# Fitting a nanobody to a DUF3606 protein

The surface this nanobody covers, on a DUF3606 domain-containing protein from Flavobacteriaceae, is a helical patch of isoleucines bordered by charged side chains and a short loop. All structures and outcomes here are computed rather than measured, so real binding may differ.

Target: MDKNIKSKPSYNQDVLKIIKERHGYSYDYIRKSIRGDRVGIICDIIKSEYNRLNNEYKKLLENQTNRLKNEKNKP

Starting nanobody: EVQLVESGGGLVQPGRSLTLSCAASGFAVSEYIMGWYRQAPGKQRELVAAIYDDKAAYADSVKGRFTISRDNAKNSIYLQMNSLRPEDTALYYCAIIRDYSRGADYPENNVYWGQGTQVTVSS

Modelled complex:
């Protein structure tokens, strides 16, 4: 559980990349929007998009993990 | 070719309402963060509302009075402005919102804001 360095929130890098490619903002701006270190209209939208995409990403990963478990358990 | 055409501005008394429209062509309004900026005389252009997907966000000065909306079938966005005040007087621009200012690398990709639509709130 305890890592050698405790400091930063973990970010889903694939979602950050999608947001950057889609909207053109820097990774720093996107991370600050997610953390709430920068407030404003665009920050609210970016944070909402990150949360939505990250939830979708987690659901897709969970579904794939369940498929691999089911395939491994087949006779 | 990308185009944004604003309409619906006018002269109204304080406390009244206006609806601004923005018809887009050359892209789908669902692809980008879309928004409304305004520029009052002697002031810098400011973002007042933006929408992407099902999320809208507003400047504090217009929260509870302005509502941005999007109609994908008409490829349009709207700004419903209620309880208008004299300080809402400005030229209003529809915009595609990307971080073009963060490196100035895409001036050729700028969408013209058009001429905007004037909203004047005066007794």
């Amino acid at each position: 559980m305890d890592k050698n360095i405790k400091s930063k929130p973990s970010y889903n890098q694939d979602v950050l990349k999608i947001i950057k490619e889609r909207h053109g903002y820097s990774y720093d701006y996107i991370r600050k929007s997610i953390r709430g270190d920068r407030v404003g209209i665009i920050c609210d939208i970016i944070k909402s998009e990150y949360n939505r995409l990250n939830n979708e990403y987690k659901k897709l990963l969970e579904n794939q993990t369940n498929r691999l478990k089911n395939e491994k358990n087949k006779p | 070719e990308v185009q944004l055409v604003e309409s619906g501005g006018g002269l109204v008394q304080p406390g009244r309402s206006l609806t601004l429209s923005c018809a887009a062509s050359g892209f789908a309004v669902s692809e980008y963060i879309m928004g409304w900026y305004r520029q009052a005389p002697g002031k810098q252009r400011e973002l007042v509302a933006a929408i992407y997907d099902d999320k809208a966000a507003y400047a504090d000065s217009v929260k509870g009075r302005f509502t941005i909306s999007r109609d994908n079938a008409k490829n349009s966005i709207y700004l419903q402005m209620n309880s208008l005040r004299p300080e809402d007087t400005a030229l209003y621009y529809c915009a595609i919102i990307r971080d073009y200012s963060r490196g100035a690398d895409y001036p050729e990709n700028n969408v013209y804001w058009g001429q905007g639509t004037q909203v004047t709130v005066s007794s």

Numbering runs sequentially along each chain, not by an antibody scheme. Binder I33, L47, A57 and I97 cover the patch formed by target I41, I42 and I45, while binder Y52, D53 and K55 meet its polar rim. Each round makes swaps in the parent sequence, meaning the best design so far.

## The isoleucine patch

Against the target, A to I at position 57 with I to V at position 97 makes for a far worse predicted binder. In the parent, A57 of CDR2 rests on target I41 and I45, and I97 of CDR3 on I42. The variant cannot be placed reliably, so neither swap can be singled out.

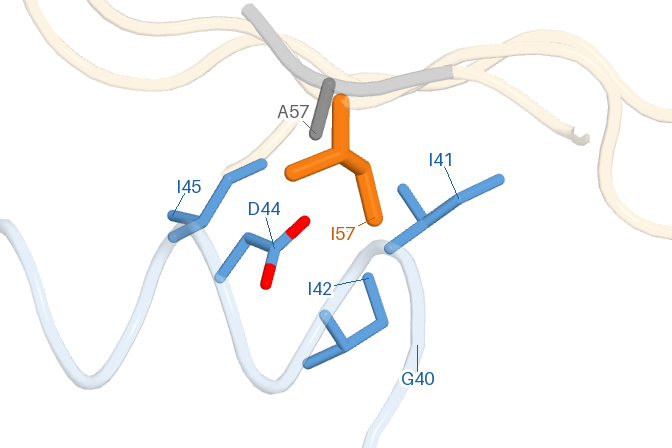
A to I at position 57, laid onto the parent's pose near target I41 and I45, with the old side chain gray, the new one orange and target residues blue. The close-ups each come from a single predicted structure, whose polar contacts are dashed; the text counts only contacts that most of the models share.

I to V at position 33 and I to D at position 97: likely a poorer binder than the parent sequence. I33 of CDR1 normally lies against target H23, I42 and I45. No dependable pose emerges, but trimming this side chain and bringing a charge toward target I42 could both weaken hydrophobic packing.

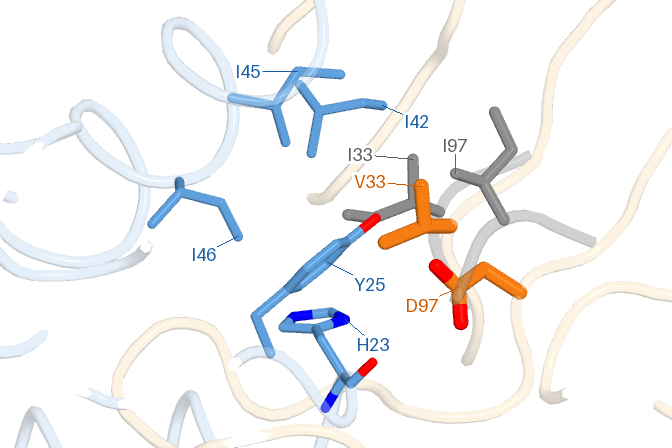
I to V at position 33 and I to D at position 97, laid onto the parent's pose near target H23, I42 and I45.

## CDR3 and the target's loop

A to S at position 104 yields a binder predicted to grip more firmly than the parent. The alanine has no lasting contact, whereas serine brushes target S26 and Y29, and binder D99 gains a backbone-to-backbone hydrogen bond with target H23. The benefit may therefore come from how CDR3 settles. S104 is carried forward.

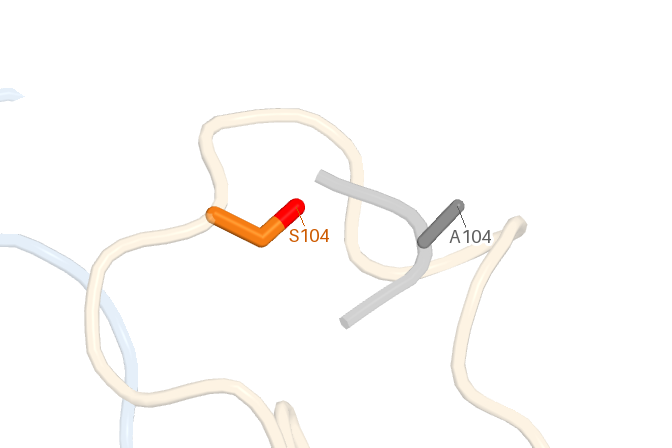
A to S at position 104, with the old binder laid onto the new pose and no target residue close enough to draw.

Bottom line on I to L at position 97 with D to G at position 99: improved predicted binding. Leucine only grazes target Y25 and I42, and binder I33 loses I42. Glycine gives up the aspartate's contact with target G24 and Y25 but keeps the backbone bond to H23. Thinner contacts do not explain the gain, though glycine's flexibility might ease that bond. Both swaps enter the parent.

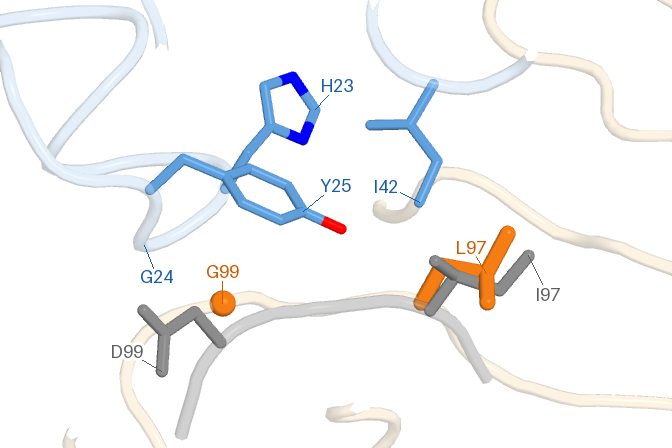
I to L at position 97 and D to G at position 99, beside target H23, G24, Y25 and I42.

## Around target R22 and H23

Y to N at position 52 makes for an essentially unchanged binder in the prediction. Tyrosine hydrogen-bonds to target R22 and leans on H23 and E49; asparagine instead meets I45 and bonds to E49. Binder D53 and D54 gain salt bridges to target R22 and R52 respectively, while binder D105 loses its bond to target S26. These changes may cancel, and the parent stays.

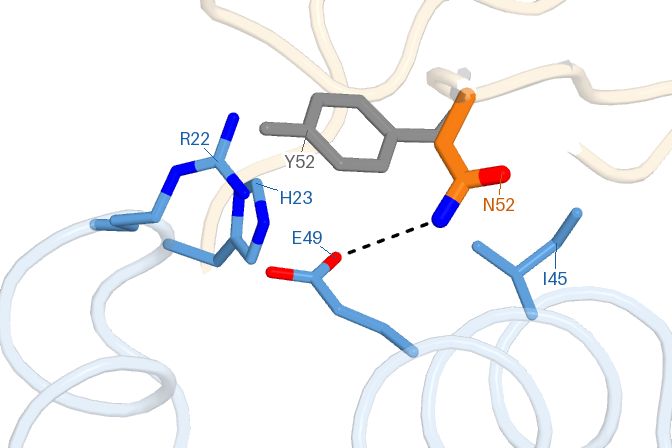
Y to N at position 52, among target R22, H23, I45 and E49.

G to Q at position 99 and Y to F at position 100: probably a weaker binder than the parent. Glutamine keeps the backbone bond to target H23 and adds contact with G24 and Y25, while phenylalanine loses the tyrosine's light touch on G24. Binder Y52 and L97 gain contacts too, a reminder that a busier interface need not be a better one.

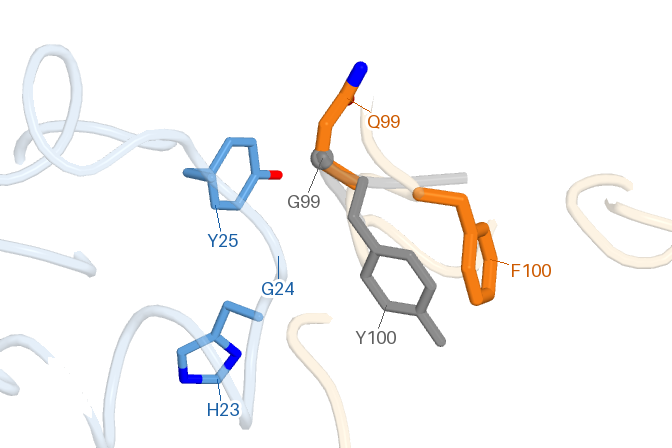
G to Q at position 99 and Y to F at position 100, beside target H23, G24 and Y25.

K to R at position 55 with R to L at position 98 yields a binder expected to hold far less firmly. In the parent, K55 lies along target I45 and S48, and R98 hydrogen-bonds to the backbone of target R22. Leucine's side chain cannot make that bond, but with no trustworthy pose the cause remains uncertain.

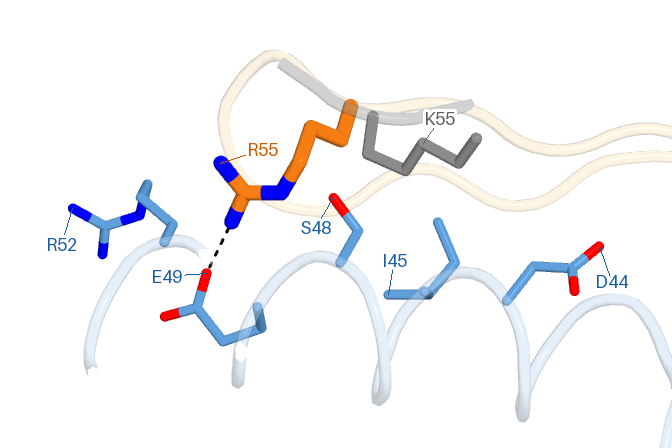
K to R at position 55, near target D44, I45, S48, E49 and R52.

The verdict on Y to F at position 52 with L to I at position 97: better predicted binding. Phenylalanine lacks the hydroxyl for hydrogen bonding, yet its ring nestles against target R22, H23 and E49. Binder I97 and I33 both regain their seating on target I42. Either swap could be responsible, and both are kept.

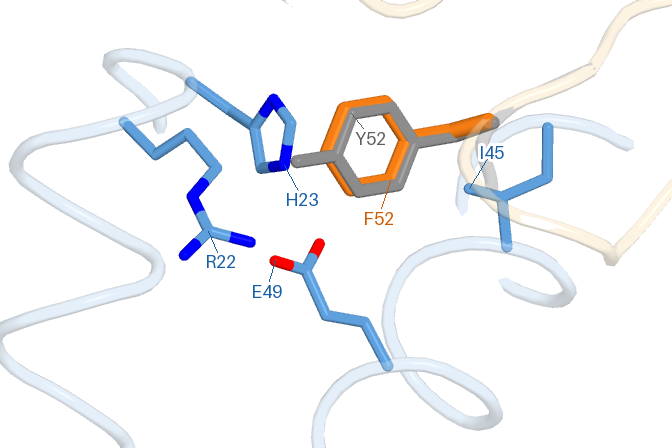
Y to F at position 52, against target R22, H23, I45 and E49.

## CDR2 along the target's helix

A to Q at position 57 with E to L at position 108 makes for a much worse modelled binder. Glutamine still meets target I41, but leucine loses the glutamate's faint contact with I42. The pose shifts, and binder K55 leaves target I45 and S48, perhaps because glutamine needs more room than alanine.

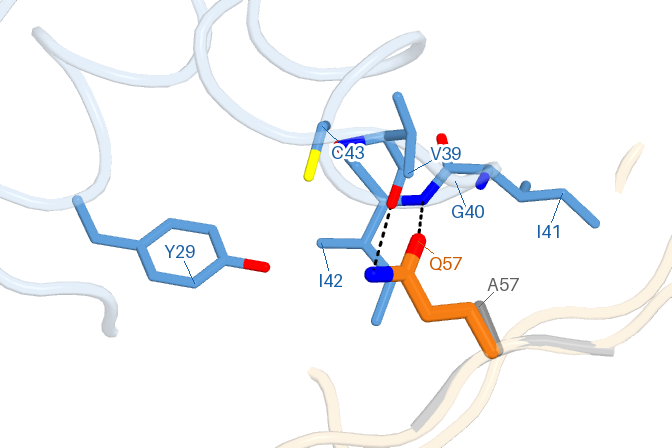
A to Q at position 57, with the old binder laid onto the new pose near target G40, I41 and I42.

Y to N at position 58 and D to T at position 105: likely on par with the parent, which is retained. Either residue at 58 skims target I41, and threonine drops the aspartate's hydrogen bond to target S26. That bond appears dispensable.

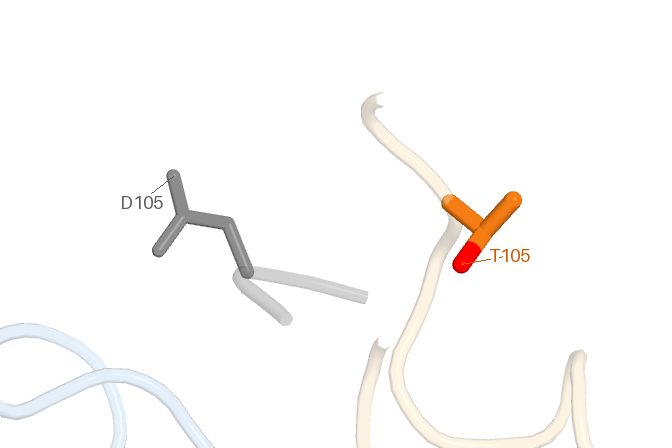
D to T at position 105, with the old binder laid onto the new pose and no target residue within drawing range.

I to L at position 33 with I to W at position 51 yields a far looser predicted grip. Leucine still meets target H23, I42 and I45, and tryptophan, like isoleucine, scarcely reaches I45. The contacts do not explain the drop; the altered shapes may strain the nanobody's own packing.

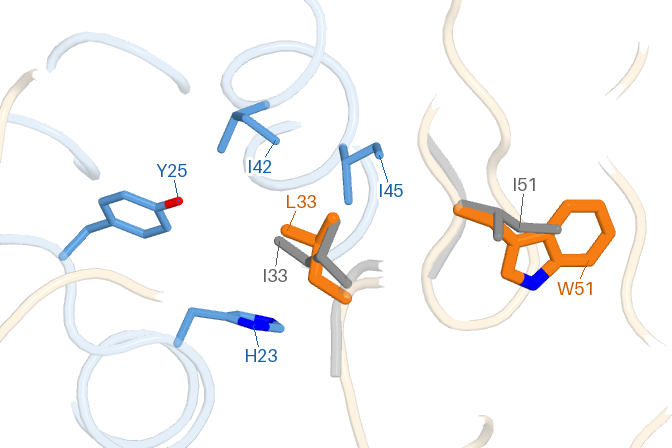
I to L at position 33 and I to W at position 51, near target H23, Y25, I42 and I45.

## The charged rim

Bottom line on K to I at position 55 with G to Q at position 103: predicted binding unaffected. Isoleucine keeps the lysine's contacts with target I45 and S48 and adds E49 and R52, suggesting that a positive charge is optional here. Glutamine loses the glycine's slight contact with target S26, and binder D54 gains a salt bridge to target R52. Neither swap is adopted.

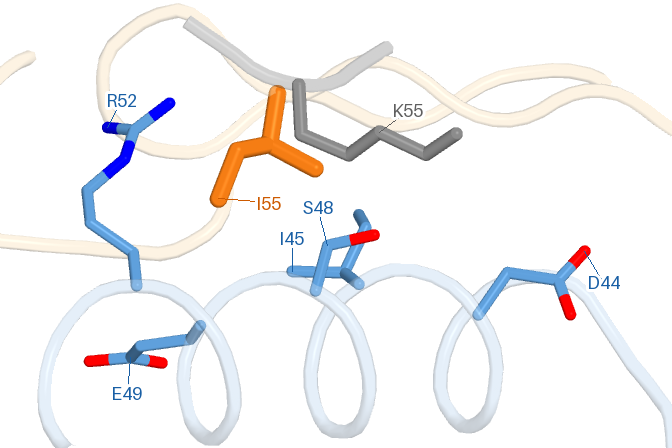
K to I at position 55, along target I45, S48, E49 and R52.

Against the target, F to D at position 52 with D to K at position 53 makes for a far poorer predicted binder. Aspartate replaces the ring with a negative charge near target E49. Lysine forfeits the salt bridge to target R52 and sits near the positive R22. Repulsion at both positions is a plausible cause.

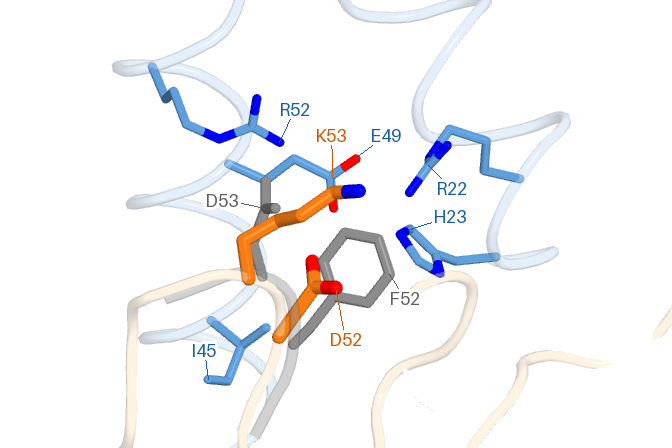
F to D at position 52 and D to K at position 53, facing target R22, E49 and R52.

## Between the loop and the helix

G to Y at position 99 and E to W at position 108: likely a much poorer binder than the parent. Large rings replace the glycine bonded to target H23 and the glutamate at the edge of target I42. Crowding is possible, but the variant has no convincing placement to confirm it.

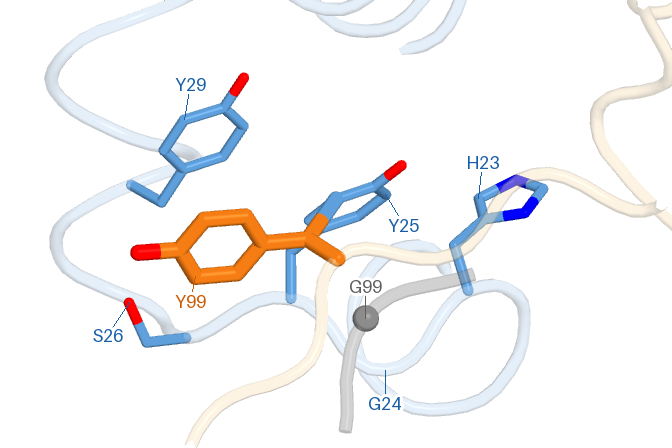
G to Y at position 99, near target H23, G24, Y25, S26 and Y29.

I to V at position 51 yields a binder expected to grip about as firmly as the parent. Both side chains only graze target I45, so the missing carbon probably contributes little. The parent keeps I51.

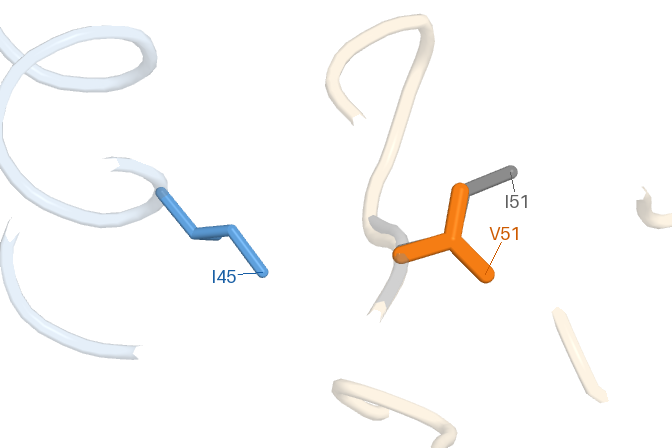
I to V at position 51, beside target I45.

The upshot of D to S at position 53 with G to P at position 99: poorer predicted binding. Serine trades the salt bridge to target R52 for glancing contact with E49 and R52. Proline touches target G24 and Y25 but loses the bond to H23, consistent with its lack of a backbone amide hydrogen. Either loss could matter.

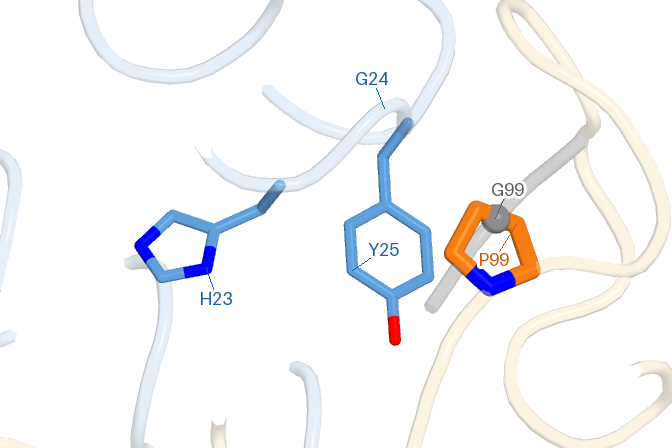
G to P at position 99, beside target H23, G24 and Y25.

## CDR2 around target I45

A to K at position 57 makes for a worse computed binder. Alanine in this parent contacts only target I41; lysine also reaches D44 and I45, while binder K55 loses I45. A long, charged side chain seems ill suited to this hydrophobic spot, even with an aspartate nearby.

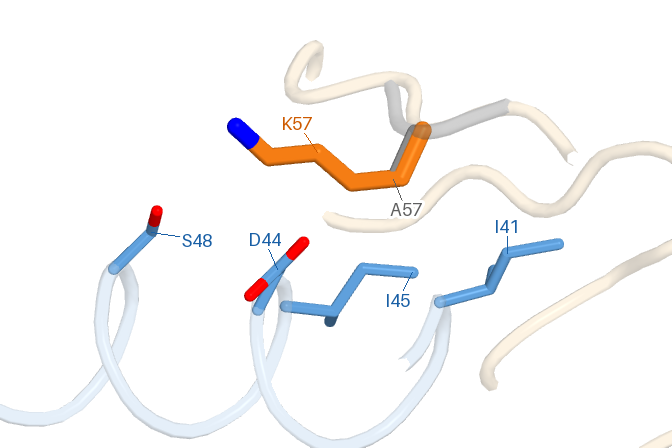
A to K at position 57, near target I41, D44, I45 and S48.

F to N at position 52 and D to M at position 105: likely a poorer binder than the parent. Asparagine exchanges the ring's packing for contact with target I45 and a hydrogen bond to E49, and binder I33 loses target I42. Methionine drops the bond to target S26. Since that bond seemed dispensable earlier, suspicion falls mainly on position 52.

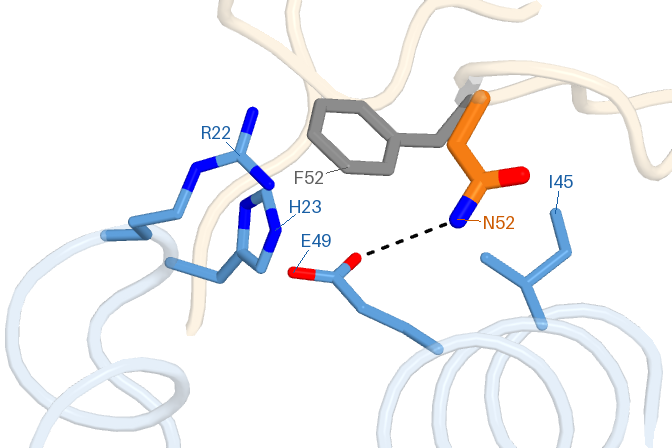
F to N at position 52, among target R22, H23, I45 and E49.

A to I at position 57 yields a binder predicted to grip far less firmly. Alanine sits against target I41, whereas the variant finds no reliable pose. This isolates a swap from the first round and suggests that even hydrophobic bulk fits poorly here.

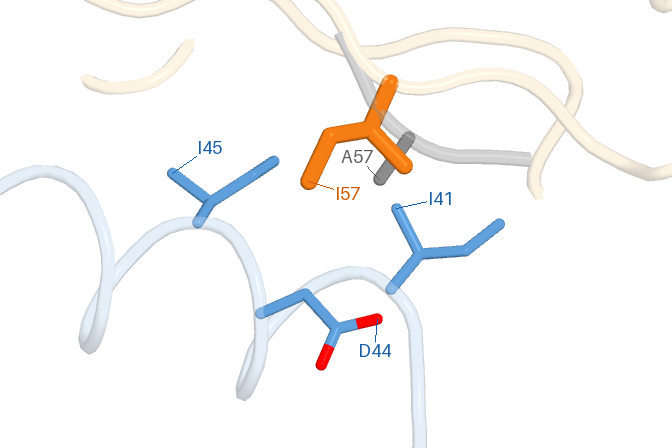
A to I at position 57, near target I41, D44 and I45.

## The whole interface

The best design carries Y to F at position 52, D to G at position 99 and A to S at position 104, with position 97 back at isoleucine. It is predicted to bind far better than the start, with moderate confidence in its modelled interface.

Final nanobody: EVQLVESGGGLVQPGRSLTLSCAASGFAVSEYIMGWYRQAPGKQRELVAAIFDDKAAYADSVKGRFTISRDNAKNSIYLQMNSLRPEDTALYYCAIIRGYSRGSDYPENNVYWGQGTQVTVSS

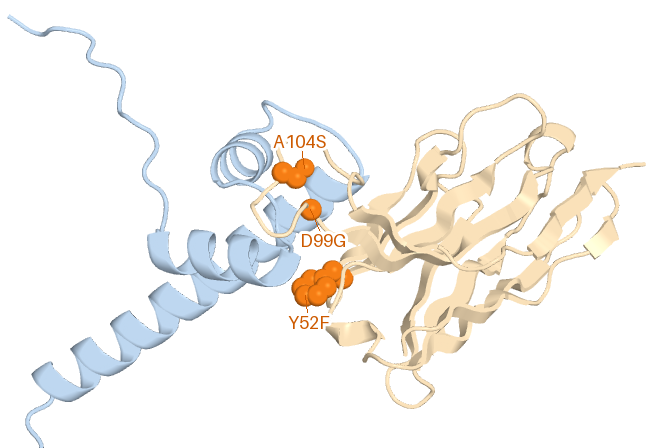
The final complex, with the target pale blue, the binder pale orange and side chains that differ from the start as orange spheres.

The predictions favor a binder that covers target I41, I42 and I45 with hydrophobic I33, L47 and I97, plus a small alanine at 57. At the rim, they favor phenylalanine at binder position 52, an acidic residue at 53 facing target R52, and an aliphatic stretch of side chain at 55. Along the target's loop, they favor serine at binder position 104 and glycine at 99, its backbone bonded to target H23, although position 99 only ever changes alongside another.

They argue against bulk at binder position 57 and, less directly, against larger residues at 51 or 99, a charge at 97, and like charges facing target E49 or R22.